# Antibody recognition of the Skint11 V-type domain

The target is the Ig-like V-type domain of mouse Skint11, or selection and upkeep of intraepithelial T-cells protein 11. Its site combines a stretch of β-strands with the neighbouring loops. The binder is an antibody Fv with a heavy chain (HC) and a light chain (LC), each numbered sequentially. All structures and binding outcomes here are computed predictions, and none comes from an experiment.

Target sequence: LDIQINTQIPDTEEGVLVECTAESLFPPAEMTWRDSKGNIIPPSSTFDSQDRAGLLCLKSTILLKNRTEGPITCSIYNKTTNQEKRRSII

Starting design: VH: EVQLQQSGAELVRAGSSVKMSCKASGYNFTVYSMNWVKQRPGQGLEWIGYILPYYDNTKYNEKFKGKTTLTVDKSSSTAYMQLRSLTSEDSAVYFCARESIGLVSSYFAYWGQGTTLTVSS VL: DIQMTQTTSSLSASLGDRVTISCRASQDIENRLNWYQQKPDGTVSLLIYYASVLQSGVPSRFSGSGSGTDYSLTISNLEQEDIATYFCQQTLSLPYTFGGGTKLEIK

Backbone model:
């Protein structure tokens, strides 16, 4: 798996920033955050880029202001191939 | 099952303001951006902006800043668009549309039926 | 802002025909290109996203192609229900922008 998750506590606001990063992805691919109940957590910020070969680098950051009731999951999904890769963090 | 029901047609005087609504059902309202699109008679589509209820943040097309205010009422799953200082140029059909969840492919899979605004002098 | 151009504003074709509608972007939009159909009653629906991915429930006679700045929507075996105006849209950058539309009529 080439999914990386990093956390950061912002200086000026309550909460935890959690960033999911994935590289070298065949397009189209999407990145989605979900809580332990399967509910989507929309990103507070995102980044995407495409290299010369057409492969994607994706980053998605969420801001968690309240404690979670279990692991949160970053998922990479390619709708054309129906392939999914996941990584979770508490 | 996703439905976006827009408020009815409006006939208003120039110089006044109008606030139209888009009531969402069949999905978690807070996690998808709600977009607004303008269509003048016989013309193409213009993106106005969006609001993401989860963070209560908005993005506006610069052309519509100052003209438009986007808000939501999370308890009723309703998005609102207010247009101020109306002129004949504001006469159009206005659509709400729900944006997909994703950062690479963004698209509007669900559209409201449109609200016709007619601005009289 | 990225400009989207549909040079053909109106198009007539016969039932069963194969029709291609073109859309050009003012810069490379990296396949962030959607196609929408607006029926005569004003109803708008998504046909294709990310240049070539068919939306669920859309008939397979619709297809999208292209890359970079040049994109196309193809309708094979044209049917009466395909009378509509077709818009392309880029979503690479804000503001999102649409082409001017191509109105399809059947003789």
């Amino acid at each position: 798996l080439d999914i990386q998750i990093n956390t950061q506590i912002p200086d000026t606001e309550e909460g935890v920033l959690v960033e999911c990063t994935a590289e070298s992805l065949f397009p189209p691919a999407e990145m989605t955050w979900r809580d332990s109940k399967g509910n989507i957590i929309p990103p507070s910020s995102t980044f995407d880029s495409q290299d010369r070969a057409g492969l994607l680098c994706l980053k998605s950051t969420i801001l968690l202001k309240n404690r979670t009731e279990g692991p949160i999951t970053c998922s990479i999904y390619n709708k054309t191939t129906n392939q999914e890769k996941r990584r979770s963090i508490i | 099952e996703v439905q976006l029901q827009q408020s009815g047609a409006e006939l208003v005087r120039a110089g006044s303001s109008v606030k139209m609504s888009c009531k969402a059902s069949g999905y978690n309202f807070t996690v998808y951006s709600m977009n607004w699109v303008k269509q003048r008679p016989g013309q193409g589509l213009e993106w106005i902006g969006y609001i993401l209820p989860y963070y209560d943040n908005t993005k506006y097309n610069e052309k519509f800043k100052g003209k438009t205010t986007l808000t939501v009422d999370k308890s009723s799953s309703t998005a609102y668009m207010q247009l101020r200082s109306l002129t004949s140029e504001d006469s159009a059909v206005y659509f709400c549309a729900r944006e997909s969840i994703g950062l690479v492919s963004s698209y509007f899979a669900y559209w409201g039926q449109g609200t016709t605004l007619t601005v009289s002098s | 802002d990225i400009q989207m151009t549909q040079t053909t504003s109106s198009l007539s074709a016969s039932l069963g025909d194969r029709v291609t509608i073109s859309c050009r972007a003012s810069q490379d939009i990296e396949n962030r290109l959607n196609w929408y159909q607006q029926k005569p009653d004003g109803t708008v629906s998504l046909l294709i996203y990310y240049a070539s991915v068919l939306q669920s429930g859309v008939p397979s006679r619709f297809s999208g192609s292209g890359s970079g700045t040049d994109y196309s929507l193809t309708i094979s075996n044209l049917e009466q229900e395909d009378i509509a105006t077709y818009f392309c849209q880029q979503t690479l950058s804000l503001p999102y922008t649409f082409g001017g539309g191509t109105k399809l009529e059947i003789k």

At the outset, HC CDR-H1 and CDR-H2 rest against the target loop from Ile40 to Pro43. CDR-H3 hydrogen-bonds to target Glu30 and lies across Thr46, Leu56, Leu58 and Ser60. The LC meets target Pro27, Pro28, Asp48 and Lys79. Each trial mutates the running best, initially the starting design.

## CDR-H3 and the flanking contacts

Trial 1 pairs HC I101N with LC Y49M, and predicted binding is worse than that of the running best. HC Ile101 in CDR-H3 lies against target Ile40, and LC framework Tyr49 against target Lys79. The variant docks differently: Asn101 hydrogen-bonds to the backbone of target Ala29 and touches Leu56, while Met49 grazes target Thr46. The new polar contact apparently does not repay the loss of the original fit.

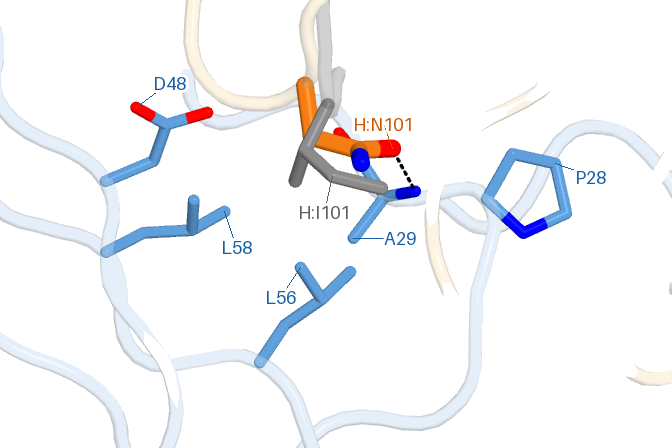
HC I101N near target Ala29 and Leu56, with the old binder laid onto the new pose (old side chain gray, new one orange, target residues blue). Throughout, dashed lines are the polar contacts of just the one model drawn; the description keeps to bonds found in a majority of the models.

Trial 2 combines HC Y55S, S105G and Y107L with LC Y49H. Versus the running best, it is predicted to bind far worse, and no reliable pose emerges. HC Tyr55 in CDR-H2 covers target Pro42 to Ser44 and hydrogen-bonds to that backbone, a reach serine lacks. Glycine at HC 105 removes a hydroxyl near target Glu30, and both remaining mutations replace tyrosines near target Lys79. Any of these losses could contribute.

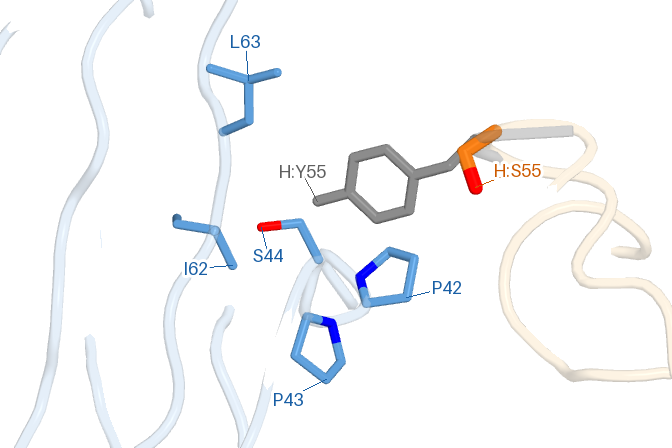
HC Y55S near target Pro42, Pro43 and Ser44, laid onto the earlier pose.

Trial 3 makes HC Y32V and LC R32Y, which our model suggests greatly hinder recognition. The complex has no dependable geometry. HC Tyr32 only brushes target Ile40, whereas LC Arg32 in CDR-L1 forms a salt bridge with target Asp48. A neutral tyrosine cannot supply that charge, making the LC mutation the likelier cause.

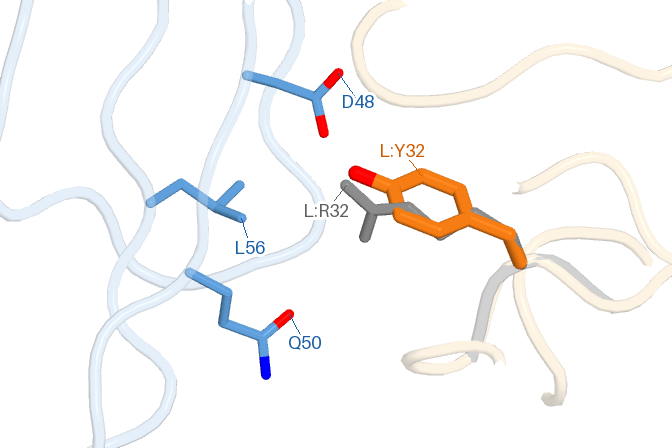
LC R32Y near target Asp48 and Gln50, laid onto the earlier pose.

With LC R32H and Y50F in trial 4, predicted binding drops sharply and the pose is uncertain. Phenylalanine keeps the ring that LC Tyr50, in CDR-L2, sets against target Pro27 and Pro28. Histidine is shorter than arginine and mostly uncharged, so suspicion again falls on losing the bridge to target Asp48.

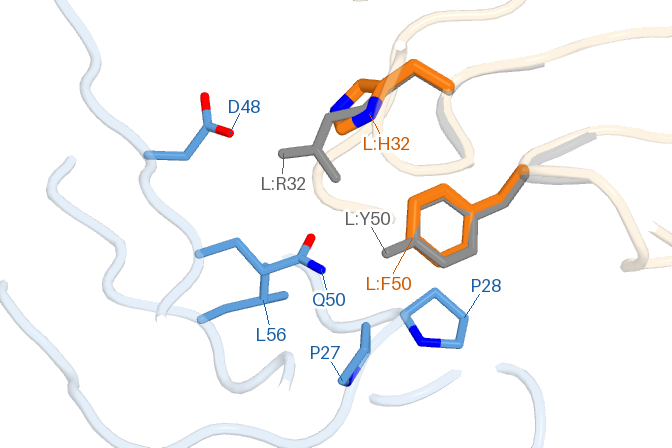
LC R32H and Y50F near target Asp48, Pro27 and Pro28, laid onto the earlier pose.

Trial 5 sets HC I101L, G102Y and V104P plus LC T91G against the running best: far weaker by prediction, with no convincing placement. HC Val104 touches target Leu56 and Leu58 and hydrogen-bonds through its backbone to Glu30. Proline lacks an amide hydrogen, and tyrosine in place of HC Gly102 may crowd the same loop. Leucine keeps HC 101 nonpolar, and LC Thr91 has no lasting target contact to lose.

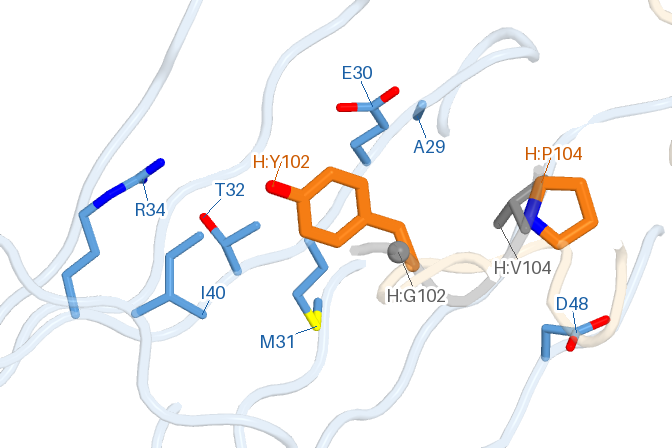
HC V104P and G102Y near target Ala29, Glu30 and Met31.

## Around target Ile40 and Pro42

After HC Y32D and I101N in trial 6, expected binding is far worse than that of the running best, and docking is unresolved. Both original side chains border target Ile40, Tyr32 only lightly. Replacing them with a charged and a polar group plausibly deprives that hydrophobic residue of suitable neighbours.

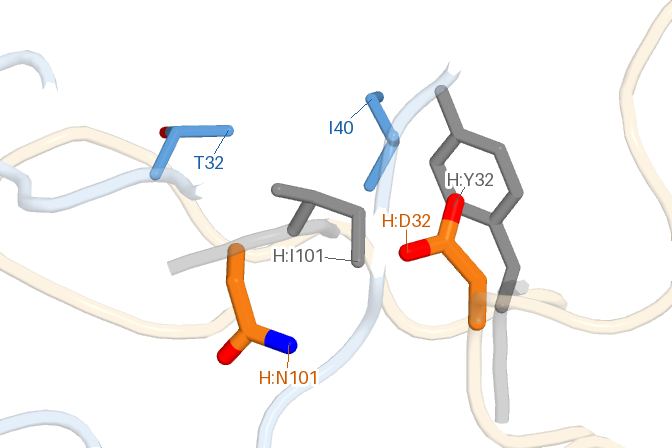
HC I101N and Y32D near target Thr32 and Ile40, laid onto the earlier pose.

Trial 7 introduces HC Y54W and LC E30N. Versus the running best, it is predicted to bind better, and both mutations are carried forward. HC Tyr54 touches target Pro42, and the broader tryptophan ring also reaches Ile41. LC position 30 skims target Gln50 before and after. Elsewhere, HC Val104 loses target Leu56 and LC Tyr50 loses target Pro27. Wider coverage of the loop is a plausible benefit, though removing an LC negative charge may also help.

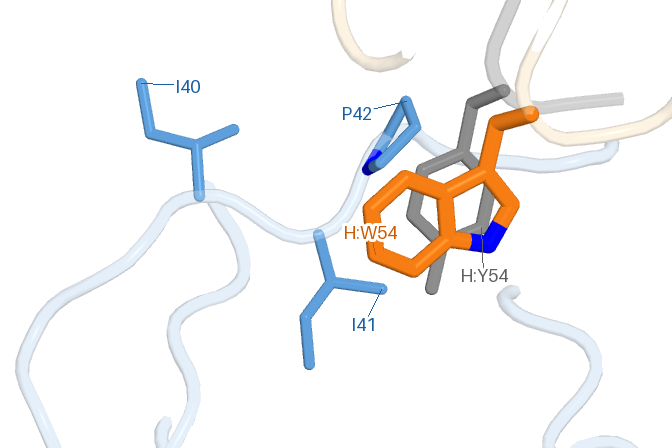
HC Y54W beside target Ile40, Ile41 and Pro42.

Trial 8 brings together HC T30I and G102K with LC R32H and Y50F. Our model suggests that these severely impair recognition, leaving no trustworthy pose. HC Thr30 and Gly102 make only glancing contacts, with target Pro42 and Glu30 respectively. The LC pair repeats trial 4, and a lysine that could in principle pair with target Glu30 brings no rescue.

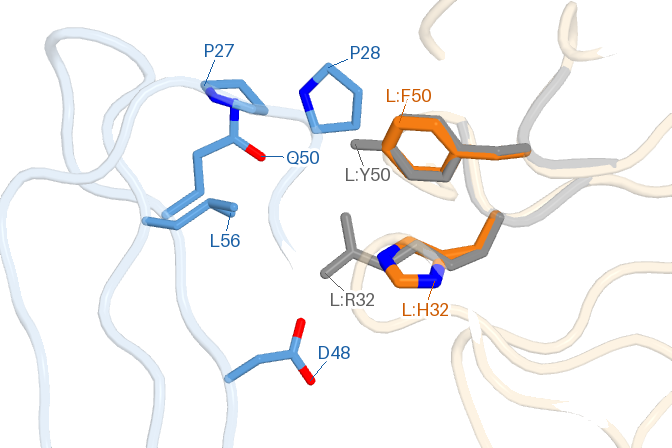
LC R32H and Y50F near target Asp48, Gln50 and Pro28, laid onto the earlier pose.

With HC I101L and L103I in trial 9, predicted binding goes up, and this becomes the running best. Leu101 retains the contact with target Ile40. Ile103 keeps the backbone hydrogen bond to target Glu30 and the contacts with Met31, Thr46 and Asp48, but gives up Leu58 and Ser60. The contacts do not explain the gain, although a β-branched isoleucine might favor an extended CDR-H3 backbone.

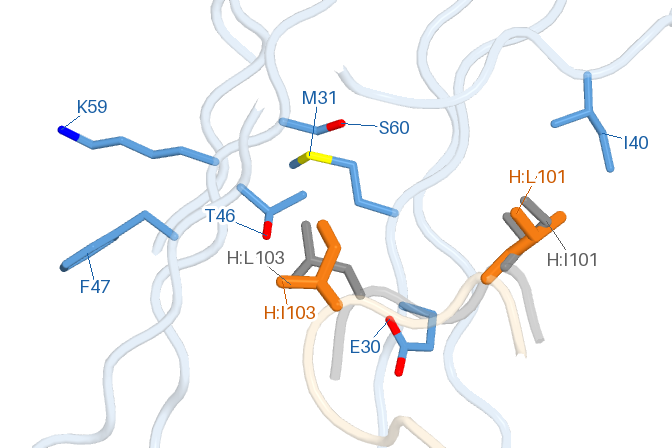
HC L103I and I101L near target Glu30, Met31, Ile40 and Thr46.

Trial 10 compares HC V31Y and LC R32T with the running best: much weaker in the calculation, with no settled pose. HC Val31 in CDR-H1 fits against target Ile40 and Pro42, where tyrosine may be too bulky. Threonine also removes the LC charge facing target Asp48, so the effects cannot be separated.

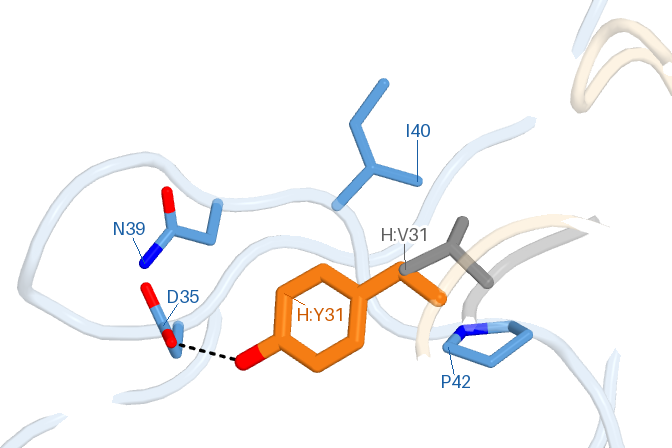
HC V31Y near target Asn39, Ile40 and Pro42.

## The strand face and its borders

Following HC W54L and I103S in trial 11, modelled binding is far worse than that of the running best, and the binder's position is undefined. Leucine offers target Ile41 and Pro42 less surface than tryptophan. Serine has little with which to cover target Met31, Thr46 and Asp48. Weakening both patches together probably costs too much nonpolar contact.

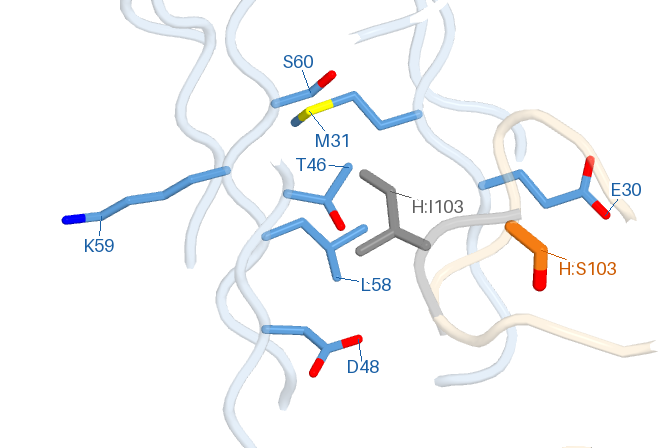
HC I103S near target Glu30, Met31, Thr46 and Asp48.

Trial 12 makes HC W54Y, E99G and I103L with LC N30D. Versus the running best, it is expected to bind far worse, though it still docks. HC Tyr54 keeps target Ile41 and Pro42, HC Leu103 trades target Met31 for Leu58 and Ser60, and LC Tyr50 regains target Pro27. LC Asn30 hydrogen-bonds to target Gln50 in the running best, whereas aspartate merely touches it. HC 99 has no steady target contact either way, but glycine could loosen CDR-H3. The two reversions may also undo earlier gains.

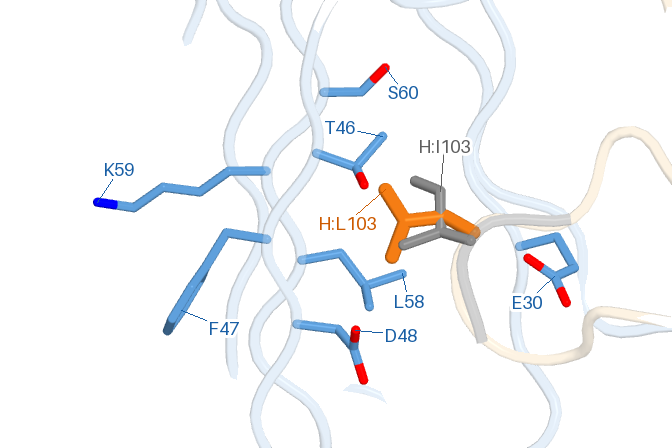
HC I103L near target Glu30, Thr46, Leu58 and Ser60.

Trial 13 pairs HC T30Y with LC Y50N, which our model suggests leave recognition about unchanged. The running best stays. HC Tyr30 only brushes target Pro42, as threonine does, while LC Asn50 loses the tyrosine's contact with target Pro28. That ring contact therefore seems dispensable here.

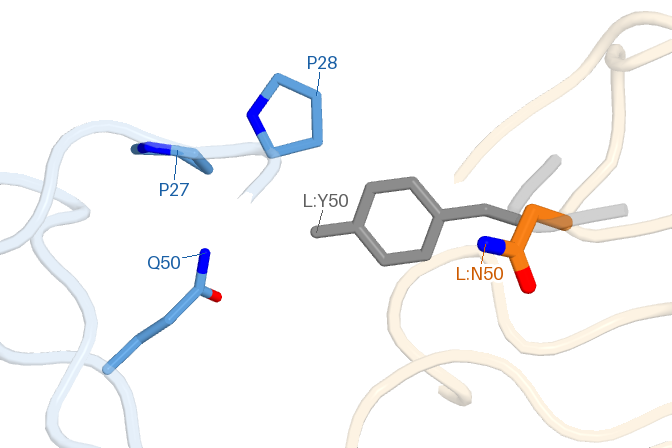
LC Y50N near target Pro27, Pro28 and Gln50.

With HC Y55L and S105A in trial 14, computed binding falls steeply. In the running best, HC Tyr55 covers target Pro42, Pro43, Ser44 and Leu63, hydrogen-bonding to the backbone of Pro42 and Leu63. Leucine makes no lasting contact, and neighbouring HC Trp54 loses target Ile41. HC Ala105 preserves the backbone bond to target Glu30, which points to the missing tyrosine ring and hydroxyl as the main cost.

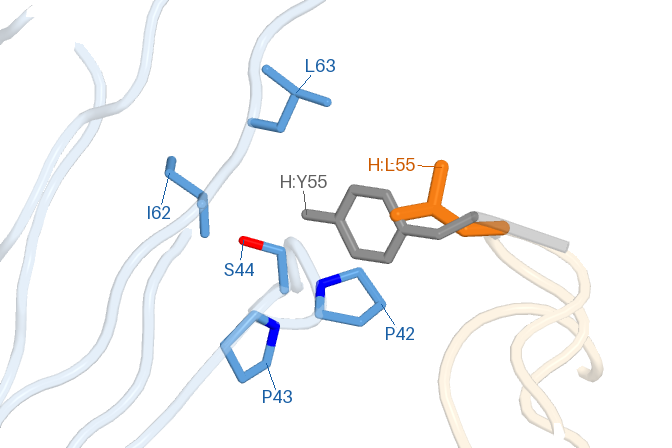
HC Y55L near target Pro42, Pro43, Ser44 and Leu63.

Trial 15 sets HC V104Y and LC Y49F against the running best: predicted to be far weaker. HC Tyr104 reaches target Pro28, Ala29, Asp48, Leu56 and Leu58 and bonds to the Ala29 backbone, but HC 104 and 105 both lose their backbone bonds to target Glu30. LC Phe49 forfeits the tyrosine's hydrogen bond to target Lys79. Other contacts shift, with LC Arg32 gaining a bond to target Gln50. The added contacts apparently cannot replace the lost hydrogen bonds.

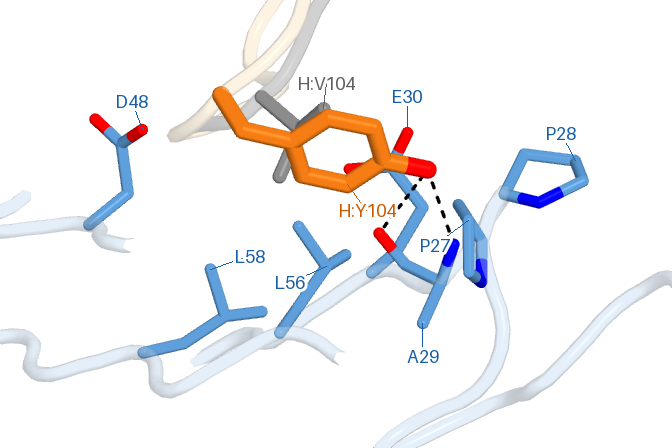
HC V104Y among target Pro28, Ala29, Glu30, Leu56 and Leu58.

## The proline-rich loops and target Glu30

After HC T30L and LC Y50L in trial 16, predicted binding is on par with that of the running best, which is retained. HC Leu30 stays at the fringe of target Pro42, and LC Leu50 lets go of target Pro28. Together with trial 13, this suggests that both binder positions tolerate quite different side chains.

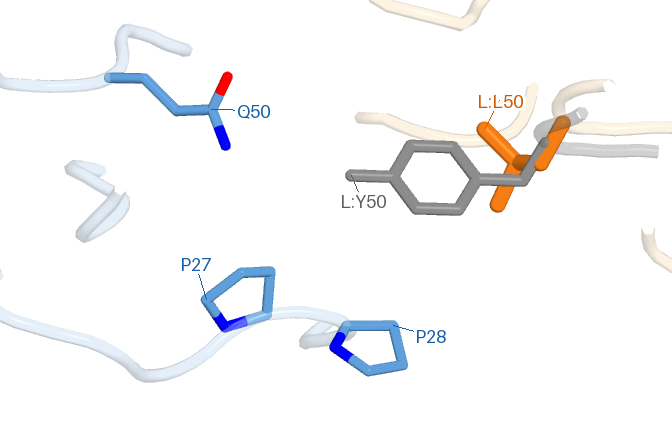
LC Y50L near target Pro27, Pro28 and Gln50.

Trial 17 combines HC Y55W, I103W and V104T with LC R32K. Versus the running best, it is predicted to bind far worse, without a credible pose. Tryptophan lacks the hydroxyl of HC Tyr55 and may overfill HC 103, while threonine makes HC 104 more polar. Lysine keeps the charge facing target Asp48 but lacks arginine's broad guanidinium group. No single cause can be assigned.

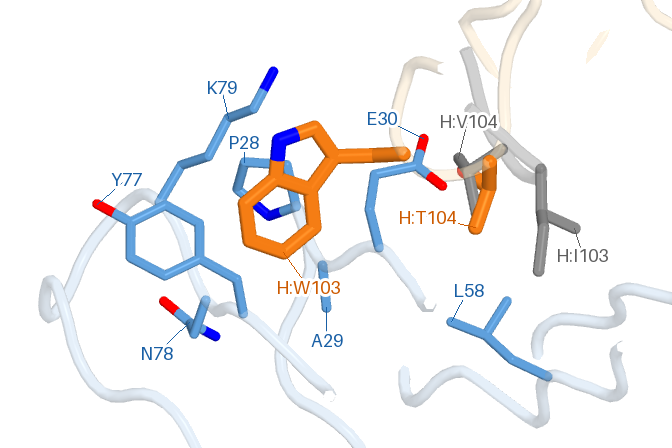
HC I103W and V104T near target Pro28, Glu30 and Leu58, laid onto the earlier pose.

Trial 18 introduces HC L52M, G102T and Y107R with LC V53L. Our model suggests that they enhance recognition, and all are kept. HC Met52 settles against target Pro42, which leucine only grazes in the preceding design, and HC Thr102 makes fuller contact with target Glu30 than glycine. HC 107 remains without steady target contact, and LC Leu53 newly brushes target Pro28. HC Ile103 also gains target Leu58, and HC Val104 gains target Pro28. Small improvements in fit may be adding up.

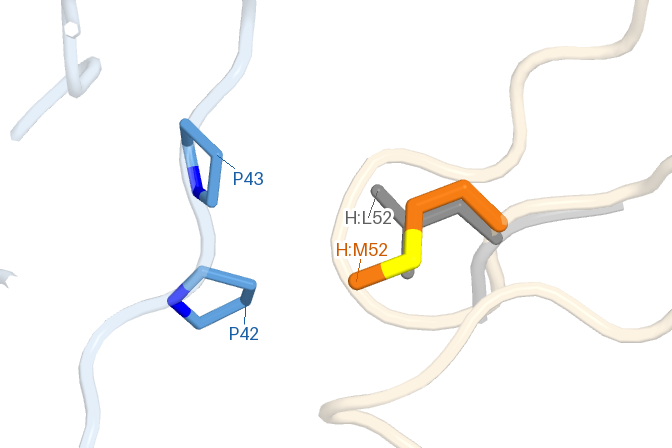
HC L52M beside target Pro42 and Pro43.

## The complete interface

The overall best design comes from trial 18. It carries HC L52M, Y54W, I101L, G102T, L103I and Y107R with LC E30N and V53L. It is predicted to bind far better than the starting design, and its interface is modelled with confidence.

Final design: VH: EVQLQQSGAELVRAGSSVKMSCKASGYNFTVYSMNWVKQRPGQGLEWIGYIMPWYDNTKYNEKFKGKTTLTVDKSSSTAYMQLRSLTSEDSAVYFCARESLTIVSSRFAYWGQGTTLTVSS VL: DIQMTQTTSSLSASLGDRVTISCRASQDINNRLNWYQQKPDGTVSLLIYYASLLQSGVPSRFSGSGSGTDYSLTISNLEQEDIATYFCQQTLSLPYTFGGGTKLEIK

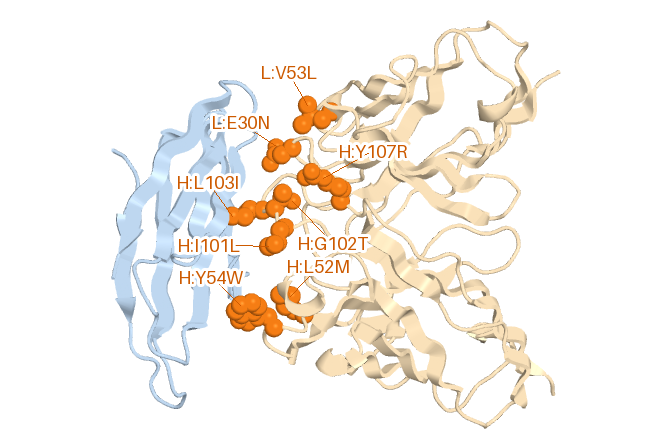
The whole final complex, with the target pale blue, the binder pale orange and side chains that differ from the start as orange spheres.

Because mutations always arrive in groups, individual preferences are inferences. Around target Ile40 to Ser44, the predictions favor nonpolar coverage by HC Val31, Met52, Trp54 and Leu101, with HC Tyr55 supplying both a ring and hydrogen bonds to the target backbone.

Along the strands, they favor backbone hydrogen bonds from HC 103 to 105 to target Glu30, with a compact threonine at HC 102 and serine at HC 105. Moderate, branched side chains, HC Ile103 and Val104, suit the surface around target Met31, Thr46, Leu56 and Leu58. On the LC, the predictions favor Arg32 opposite target Asp48 and Gln50, with a neutral Asn30 nearby.

HC 30 and LC 50 appear to allow variation. The changes to avoid are those seen only in variants with poorer predicted binding: replacing LC Arg32, LC Tyr49 or HC Tyr55, placing a polar residue at HC 101 or 103, and putting large aromatics at HC 102 to 104 or proline at HC 104.